# Reading an antibody interface on ArcA

The binder covered a patch on the response regulatory domain of *Escherichia coli* ArcA where two helices gave way to loops. This surface offered acidic side chains, aromatic rings and exposed backbone.

Target sequence: HILIVEDELVTRNTLKSIFEAEGYDVFEATDGAEMHQILSEYDINLVIMDINLPGKNGLLLARELREQANVALMFLTGRDNEVDKILGLEIGADDYITKPFNPRELTIRARNLL

Starting antibody Fv: VH: EVQLVESGGGLVQPGGSLKLSCAASGFTFSDYWMNWVRQAPGKGLEWVARILRKTNNYDTYYADSVKDRFTISRDDSKNTAYLQMNNLKTEDTAVYYCARFNPKGDVGFDYWGQGTLVTVSS VL: QTVVTQEPSLTVSPGGTVTLTCGSSTGAIPSGRRVNWVQQKPGQAPRGLIGSTSSRLSGTPARFSGSLLGGKAALTLSGVQPEDEAEYYCLLLYFEGSVFGGGTKLTVL

Co-folded model of the target and the binder:
Amino acid sequence: HILIVEDELVTRNTLKSIFEAEGYDVFEATDGAEMHQILSEYDINLVIMDINLPGKNGLLLARELREQANVALMFLTGRDNEVDKILGLEIGADDYITKPFNPRELTIRARNLL
Amino acid sequence: EVQLVESGGGLVQPGGSLKLSCAASGFTFSDYWMNWVRQAPGKGLEWVARILRKTNNYDTYYADSVKDRFTISRDDSKNTAYLQMNNLKTEDTAVYYCARFNPKGDVGFDYWGQGTLVTVSS
Amino acid sequence: QTVVTQEPSLTVSPGGTVTLTCGSSTGAIPSGRRVNWVQQKPGQAPRGLIGSTSSRLSGTPARFSGSLLGGKAALTLSGVQPEDEAEYYCLLLYFEGSVFGGGTKLTVL
């Protein structure tokens, strides 16, 4: 079970299609409130989260995730940002992937976390 | 040795008020969501209210049957959850349990108190 | 408006096997949906048994197992003991609340 936290519809649908093609059950959230709701209701194994979300910063939201759920975390980043990468590692993200992403690389990295 | 101890129950007339307390010990209270669940005599369990933790802005949720009459709160410095019950009705008569909700790992209700009886009768 | 449905009562002999079920008025319980099971012995407070559908909570004997079976949650007791006589509640976890089933009274005869 994979949860995608991404506000941008095209990116979210692309991620959903990639993982559904690999046979995963995919859940979607557009912000932190939806993320927390899904995590409390469903058993999620991996969260894929965009760093740049409306409202709360994705790094802050990842910190909340670590306090609420024991689940693997992969960040999506819109570009190489060494400051965000270092802060994400301090929060305990398990992996990163840069947009635009290679679908094969994405599914391999996700499988390694699962 | 997780412990939850409810207090504040008693006999009250319809329209009255009571405030219940749930004293917690043996765990990091601020890491958990707290709930009240009640059981009318001879009946099953009914969820009443939930209060989340600081990272969830202490958001609260209520069963429709008690909305606008009951208020759940918590004081993390005192390791205590509360249920303020106003405008009580005879159908509110029940044993009120405090229940710890684990929001991570094995998500759900893991520890319960022994309950406090609330009787609403004229 | 969700109603959670359980068998009102079941009877099992000591050493036997029994399965309690938990269904939702909204349809089949989807894969991954979190379901808890709670035990209440006569005259006692409730006690958590199963978290996250199948995870035995601390102090839950190995004879209790939780699963998702045919769109319903299931609690299976294998090798039932006399002390297992109790009422068993399932509940569906919703973020804005939780919905308890009506409970199954298990009689061990």
């Amino acid at each position: 079970h994979i949860l995608i936290v991404e506000d941008e519809l095209v990116t979210r649908n692309t991620l959903k299609s990639i993982f559904e093609a690999e046979g995963y059950d995919v859940f979607e959230a557009t912000d932190g409130a939806e993320m927390h709701q899904i995590l409390s209701e469903y058993d999620i194994n991996l969260v894929i989260m965009d760093i740049n979300l409306p409202g709360k910063n994705g790094l802050l939201l990842a910190r909340e995730l670590r306090e609420q759920a024991n689940v693997a975390l992969m960040f999506l980043t819109g570009r190489d940002n060494e400051v965000d990468k270092i802060l994400g590692l301090e929060i305990g993200a398990d992996d990163y992937i840069t947009k635009p992403f290679n679908p094969r690389e994405l599914t391999i990295r996700a499988r390694n976390l699962l | 040795e997780v412990q939850l101890v409810e207090s504040g129950g008693g006999l009250v007339q319809p329209g009255g008020s009571l405030k219940l307390s749930c004293a917690a010990s043996g765990f990091t209270f601020s890491d958990y969501w707290m709930n009240w669940v009640r059981q009318a005599p001879g009946k099953g369990l009914e969820w009443v209210a939930r209060i989340l933790r600081k990272t969830n802005n202490y958001d609260t949720y209520y069963a429709d049957s008690v909305k606008d009459r009951f208020t759940i709160s918590r004081d993390d410095s005192k390791n205590t959850a509360y249920l303020q019950m106003n405008n009580l009705k005879t159908e509110d008569t029940a044993v009120y349990y405090c229940a710890r909700f684990n929001p991570k790992g094995d998500v759900g209700f893991d520890y319960w108190g022994q309950g406090t009886l609330v009787t609403v009768s004229s | 408006q969700t109603v959670v449905t359980q068998e009102p009562s079941l009877t099992v002999s000591p050493g036997g096997t029994v399965t309690l079920t938990c269904g939702s008025s909204t349809g089949a319980i989807p894969s991954g949906r979190r379901v808890n099971w709670v035990q209440q012995k006569p005259g006692q407070a409730p006690r958590g048994l199963i978290g996250s559908t199948s995870s035995r909570l601390s102090g839950t004997p190995a004879r209790f197992s939780g699963s998702l079976l045919g769109g319903k949650a299931a609690l299976t007791l294998s090798g039932v003991q006399p002390e297992d006589e109790a009422e068993y509640y399932c509940l569906l976890l919703y973020f804005e609340g939780s919905v308890f089933g009506g409970g199954t009274k298990l009689t061990v005869l």

Binder residues carry HC (heavy chain) or LC (light chain), and unprefixed residues belong to ArcA. Numbering is sequential along each chain. Each step edited the best design so far, called the template. All structures and binding outcomes were computed, with no affinity measurements behind them.

Initially, the light chain's CDR-L1 loop followed E41, Y42 and D43, while CDR-L3 lay against H36, Q37 and E41. The heavy chain covered S40 and E67 through A69.

## 1. LC G32M + R33E

In CDR-L1, LC G32 shared a backbone hydrogen bond with D43, while LC R33 formed a salt bridge with E41 and touched Y42. With both edits, predicted association seemed to deteriorate. No reliable pose emerged. Glutamate may have repelled E41, or methionine may have crowded the loop.

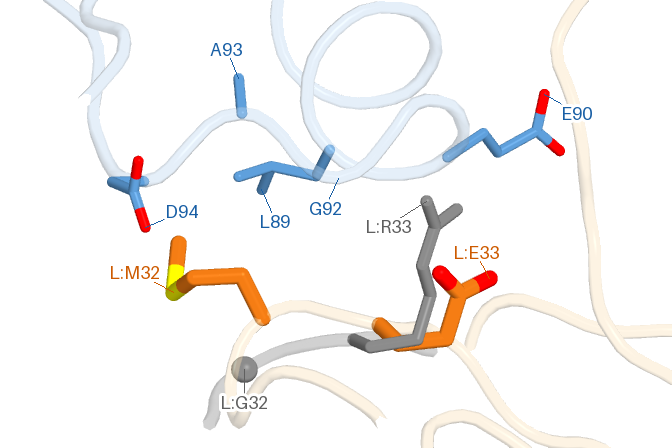
LC G32M + R33E near L89, E90 and D94, with the old binder overlaid on the new pose (old side chains gray, new orange, target residues blue). The close-ups each come from a single predicted structure, whose polar contacts are dashed; some don't hold up in repeat predictions, and the text doesn't count them.

## 2. HC N56L + LC R33N

HC N56, in CDR-H2, grazed H36 and Q68, and LC R33 engaged E41 and Y42. The pair seemed to diminish predicted affinity. The pose was uncertain, so loss of the salt bridge was only a possible explanation.

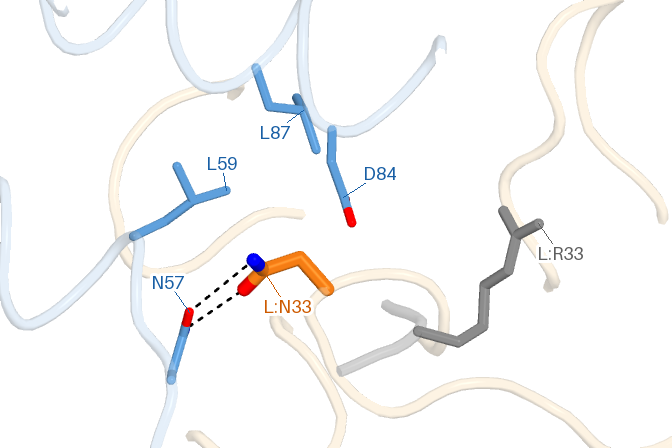
LC R33N near N57, L59, D84 and L87, with the old binder overlaid on the new pose.

## 3. HC K104S + G105A

In CDR-H3, HC K104 lay against E67, Q68 and A69 and shared a backbone hydrogen bond with Q68. HC G105 brushed N70. My read on the prediction: probably no real difference.

Serine kept only the packing on Q68 and A69, and alanine grazed Q68. New hydrogen bonds from HC D31 and HC N102 to Q68 may have compensated, although HC D31 also approached the like-charged E67. The template stayed unchanged.

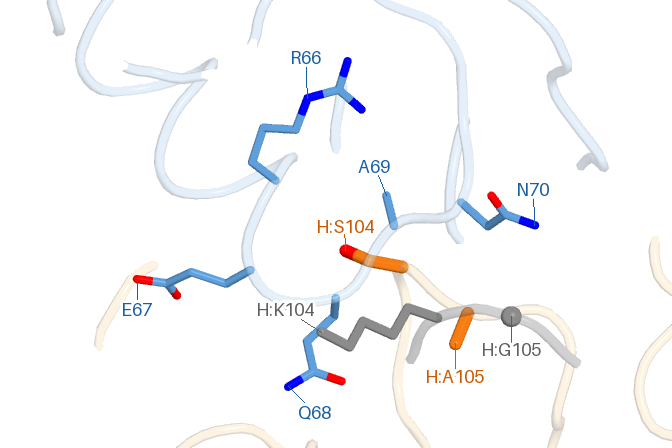
HC K104S + G105A beside target residues R66 through N70.

## 4. LC S31M + R34Y

LC S31 hydrogen-bonded to H1. LC R34 lay along E41, Y42 and D43, bonding to the backbone of L39, E41 and Y42. Set against the template, this variant was a weaker predicted binder. It could not be placed reliably, and either edit might have disturbed those CDR-L1 bonds.

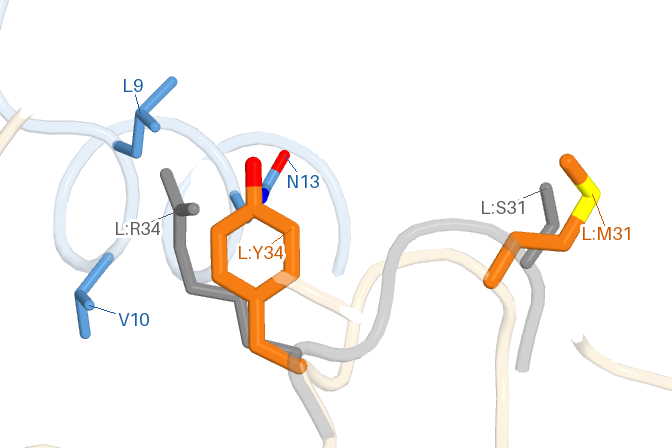
LC S31M + R34Y near L9, V10 and N13, with the old binder overlaid on the new pose.

## 5. HC R53K

HC R53, in CDR-H2, rested on E67 and hydrogen-bonded to its backbone. With lysine there, modelled association seemed to hold. Arginine therefore looked replaceable, but the pose was too uncertain to show what lysine did. The edit was not kept.

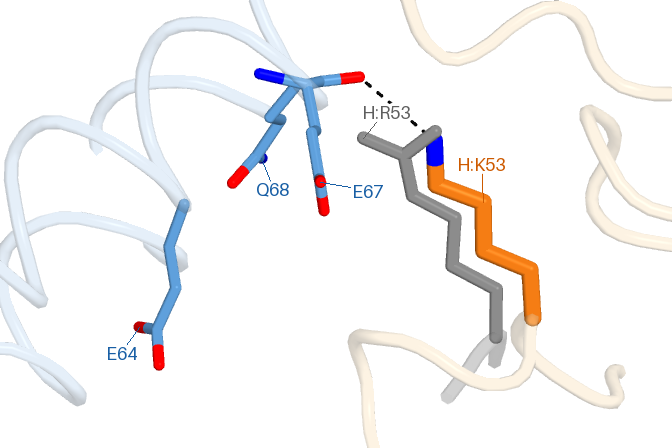
HC R53K with E64, E67 and Q68.

## 6. HC P103S + LC F95K

HC P103, in CDR-H3, skimmed Q68 and A69. LC F95, in CDR-L3, packed against H36, Q37 and E41, with its backbone bonded to E41. These edits seemed to lower computed affinity, and no dependable pose resulted. Trading a flat ring for a flexible, charged chain may have cost packing, though serine could also have contributed.

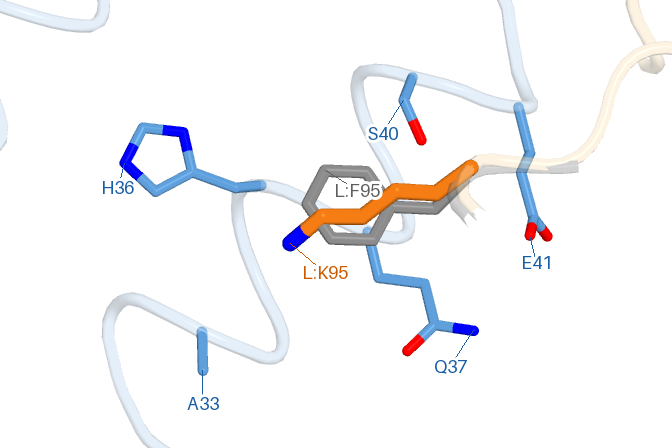
LC F95K with H36, Q37, S40 and E41.

## 7. HC N56L + P103L

Both old residues made only glancing contact, HC N56 with H36 and Q68, and HC P103 with Q68 and A69. My read: probably a gain in predicted affinity. This design became the template.

HC L56 now packed against H36, and HC L103 against S40 and Q68, suggesting that the leucines filled spare room. Their separate contributions were unresolved. Meanwhile, LC R33 traded its E41 salt bridge for a bond to that residue's backbone, and LC F95 stopped packing against E41.

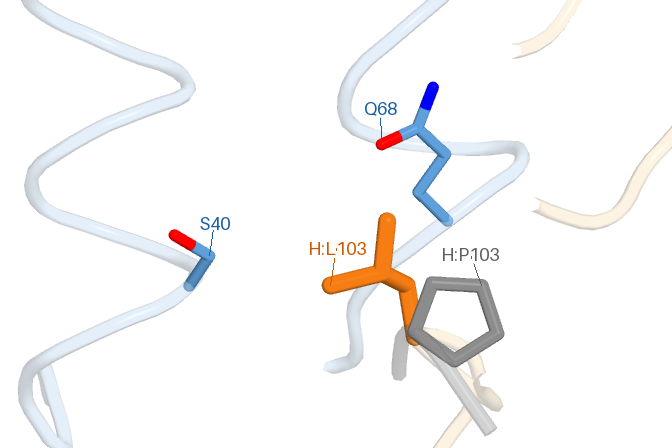
HC P103L with S40 and Q68.

## 8. HC L56N + LC R34L

HC L56 touched H36, while the LC R34 side chain bonded to the backbone of L39 and Y42. Against the template, this variant was predicted to be an equivalent binder, and it was set aside.

Asparagine hydrogen-bonded to H36. Leucine lost arginine's side-chain bonds but kept the backbone bond to E41 and the packing along E41 through D43. That may have sufficed, perhaps helped by added packing from HC W33, HC F101 and HC L103.

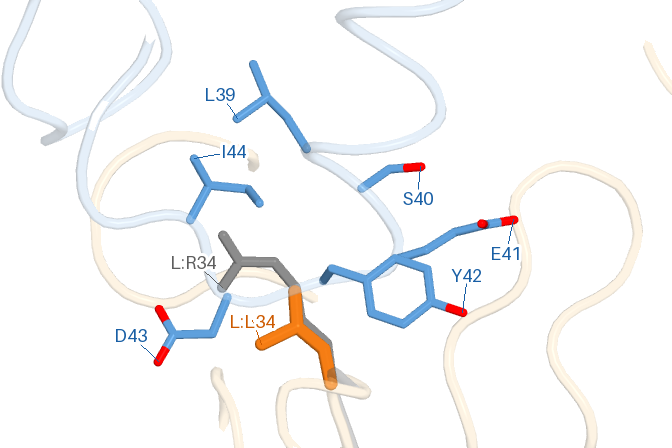
LC R34L beside target residues L39 through I44.

## 9. LC G32M + R34I

LC G32 and LC R34 paired backbone to backbone with D43 and E41, respectively. With these edits, predicted association seemed to deteriorate sharply, and no trustworthy pose remained. Methionine in place of glycine, or isoleucine branching close to the backbone, could have upset that pairing. LC G32M had also featured in step 1, but was never tested alone.

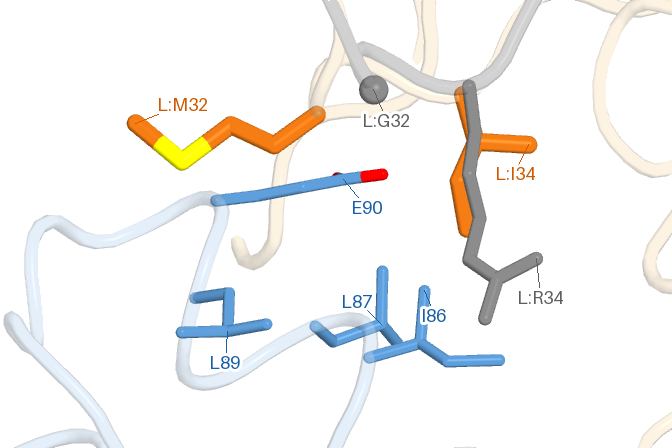
LC G32M + R34I near I86, L87, L89 and E90, with the old binder overlaid on the new pose.

## 10. LC S31R

In the template, the backbone of LC S31 hydrogen-bonded to H1. The edit seemed to diminish modelled affinity.

Arginine formed a salt bridge with D25 in place of the H1 bond, and LC R33 switched back to its E41 salt bridge. Exposed charge pairs compete with water, so they may not have repaid the lost hydrogen bonds.

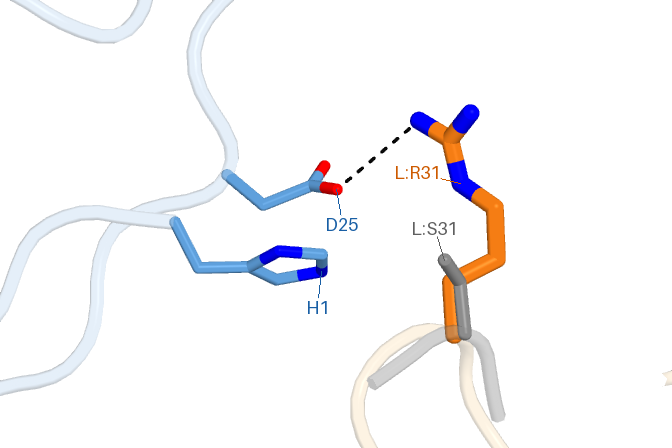
LC S31R with H1 and D25.

## 11. LC F95Y

LC F95 lay against H36 and Q37, its backbone bonded to E41. My read on adding a hydroxyl: probably a gain in computed affinity. The edit joined the template. Tyrosine made the same contacts as phenylalanine, leaving the gain unexplained.

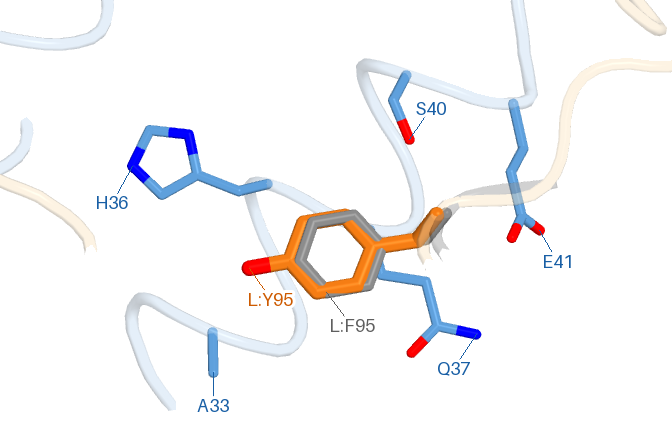
LC F95Y with H36, Q37, S40 and E41.

## 12. LC L93N

LC L93, in CDR-L3, only just reached S40 and E41. The variant was predicted to bind about as well as the template and was not carried forward.

Asparagine bonded to the S40 backbone. Elsewhere, HC L103 gained a bond to Q68 and LC Y94 touched E41, while HC K104 left E67. The cost of stripping water from the amide may have offset its new bond.

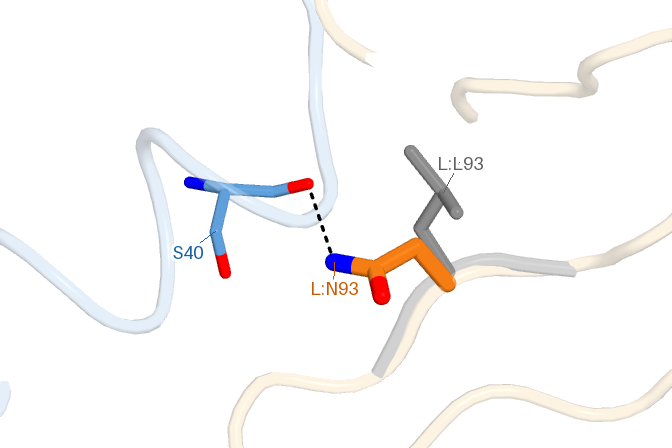
LC L93N with S40.

## 13. LC G32N

LC G32 held D43 through a backbone hydrogen bond. With asparagine there, computed association seemed to deteriorate.

That bond survived, asparagine added packing against H1 and F27, and the heavy chain gained contacts, but LC S31 lost its bond to H1. Glycine permits backbone angles that most residues find costly, so a side chain may have strained the loop.

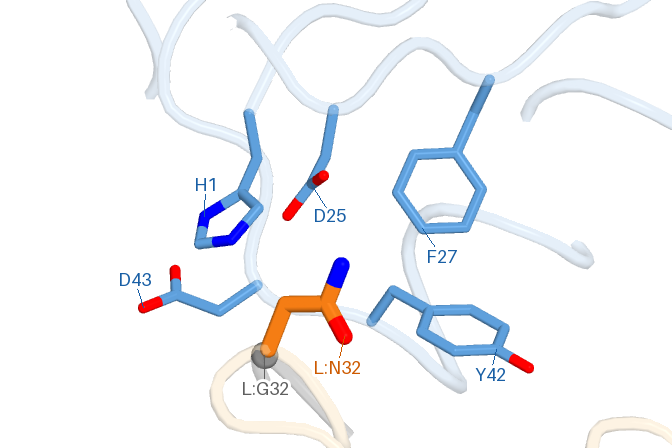
LC G32N with H1, F27, Y42 and D43.

## 14. HC R53H + LC R33F

HC R53 now formed a salt bridge with E67, while LC R33 bonded to the E41 backbone and touched Y42. The pair seemed to enhance predicted affinity, and both edits entered the template.

Histidine made no lasting target contact, whereas phenylalanine packed against E41 and Y42. HC T55 reached E64, and LC Y95 shifted its packing from H36 to E41. The phenyl ring was a plausible contributor, but this step did not separate the edits.

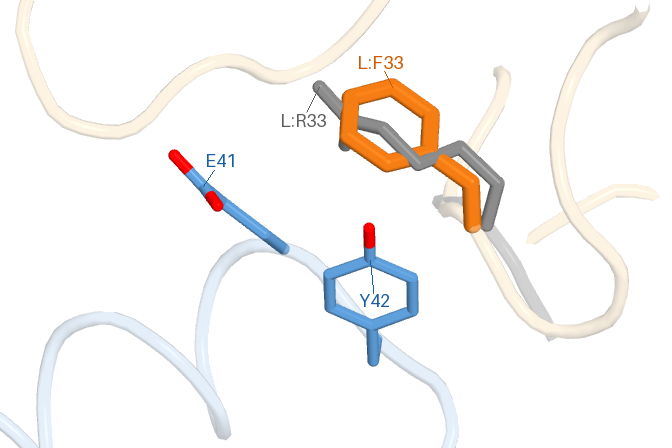
LC R33F with E41 and Y42.

## 15. LC Y95F

LC Y95 rested on Q37 and E41, its backbone bonded to E41. My read on this reversal: probably no real difference in predicted affinity. Tyrosine stayed.

Phenylalanine kept those contacts, while HC L103 gained a backbone bond with A69 and HC T55 left E64. The hydroxyl's earlier benefit apparently depended on the surrounding design.

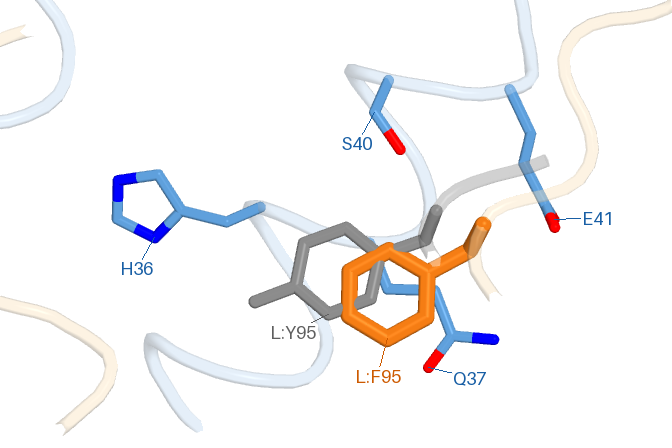
LC Y95F with H36, Q37, S40 and E41.

## 16. LC F33V

LC F33 lay across E41 and Y42. Set against the template, the valine variant was a much weaker predicted binder.

Valine touched only Y42, and LC S31 lost its H1 bond. A new salt bridge from LC R34 to D43 and packing of LC Y95 on H36 did not compensate. Hydrophobicity alone appeared insufficient, and the ring's reach or shape probably mattered.

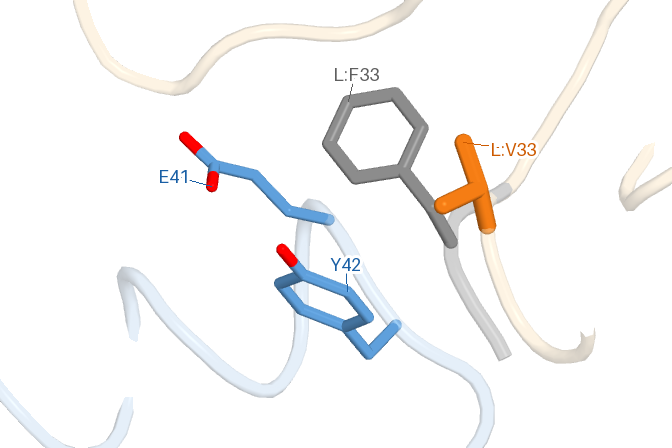
LC F33V with E41 and Y42.

## What ArcA asked of a binder

The best design came from step 14 and carried HC R53H + N56L + P103L and LC R33F + F95Y. It was predicted to bind far better than the start, with moderate confidence in its modelled interface.

Final sequence: VH: EVQLVESGGGLVQPGGSLKLSCAASGFTFSDYWMNWVRQAPGKGLEWVARILHKTLNYDTYYADSVKDRFTISRDDSKNTAYLQMNNLKTEDTAVYYCARFNLKGDVGFDYWGQGTLVTVSS VL: QTVVTQEPSLTVSPGGTVTLTCGSSTGAIPSGFRVNWVQQKPGQAPRGLIGSTSSRLSGTPARFSGSLLGGKAALTLSGVQPEDEAEYYCLLLYYEGSVFGGGTKLTVL

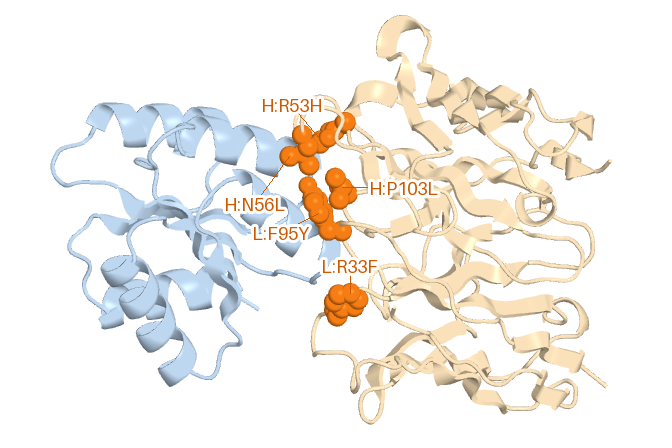
The final complex, with ArcA pale blue, the binder pale orange and side chains that differ from the start as orange spheres.

The predictions favored a CDR-L1 backbone paired with E41 and D43, with serine at LC 31, glycine at LC 32 and phenylalanine at LC 33. At LC 34, arginine packed along the target loop, and leucine was tolerated in one paired edit. They also favored an aromatic ring at LC 95 against Q37 and E41, with tyrosine matching or exceeding phenylalanine.

On the heavy chain, they favored leucines at HC 56 and HC 103, introduced together against H36, S40 and Q68. HC W33 supplied further packing on S40, while the positive charges at HC 53 and HC 104 appeared dispensable.

The predictions disfavored larger residues at LC 31 and LC 32, and valine at LC 33. Paired edits also cast doubt on glutamate or asparagine at LC 33, tyrosine or isoleucine at LC 34, and lysine at LC 95. Although this patch was acidic, they favored close packing and preserved backbone bonds over additional salt bridges.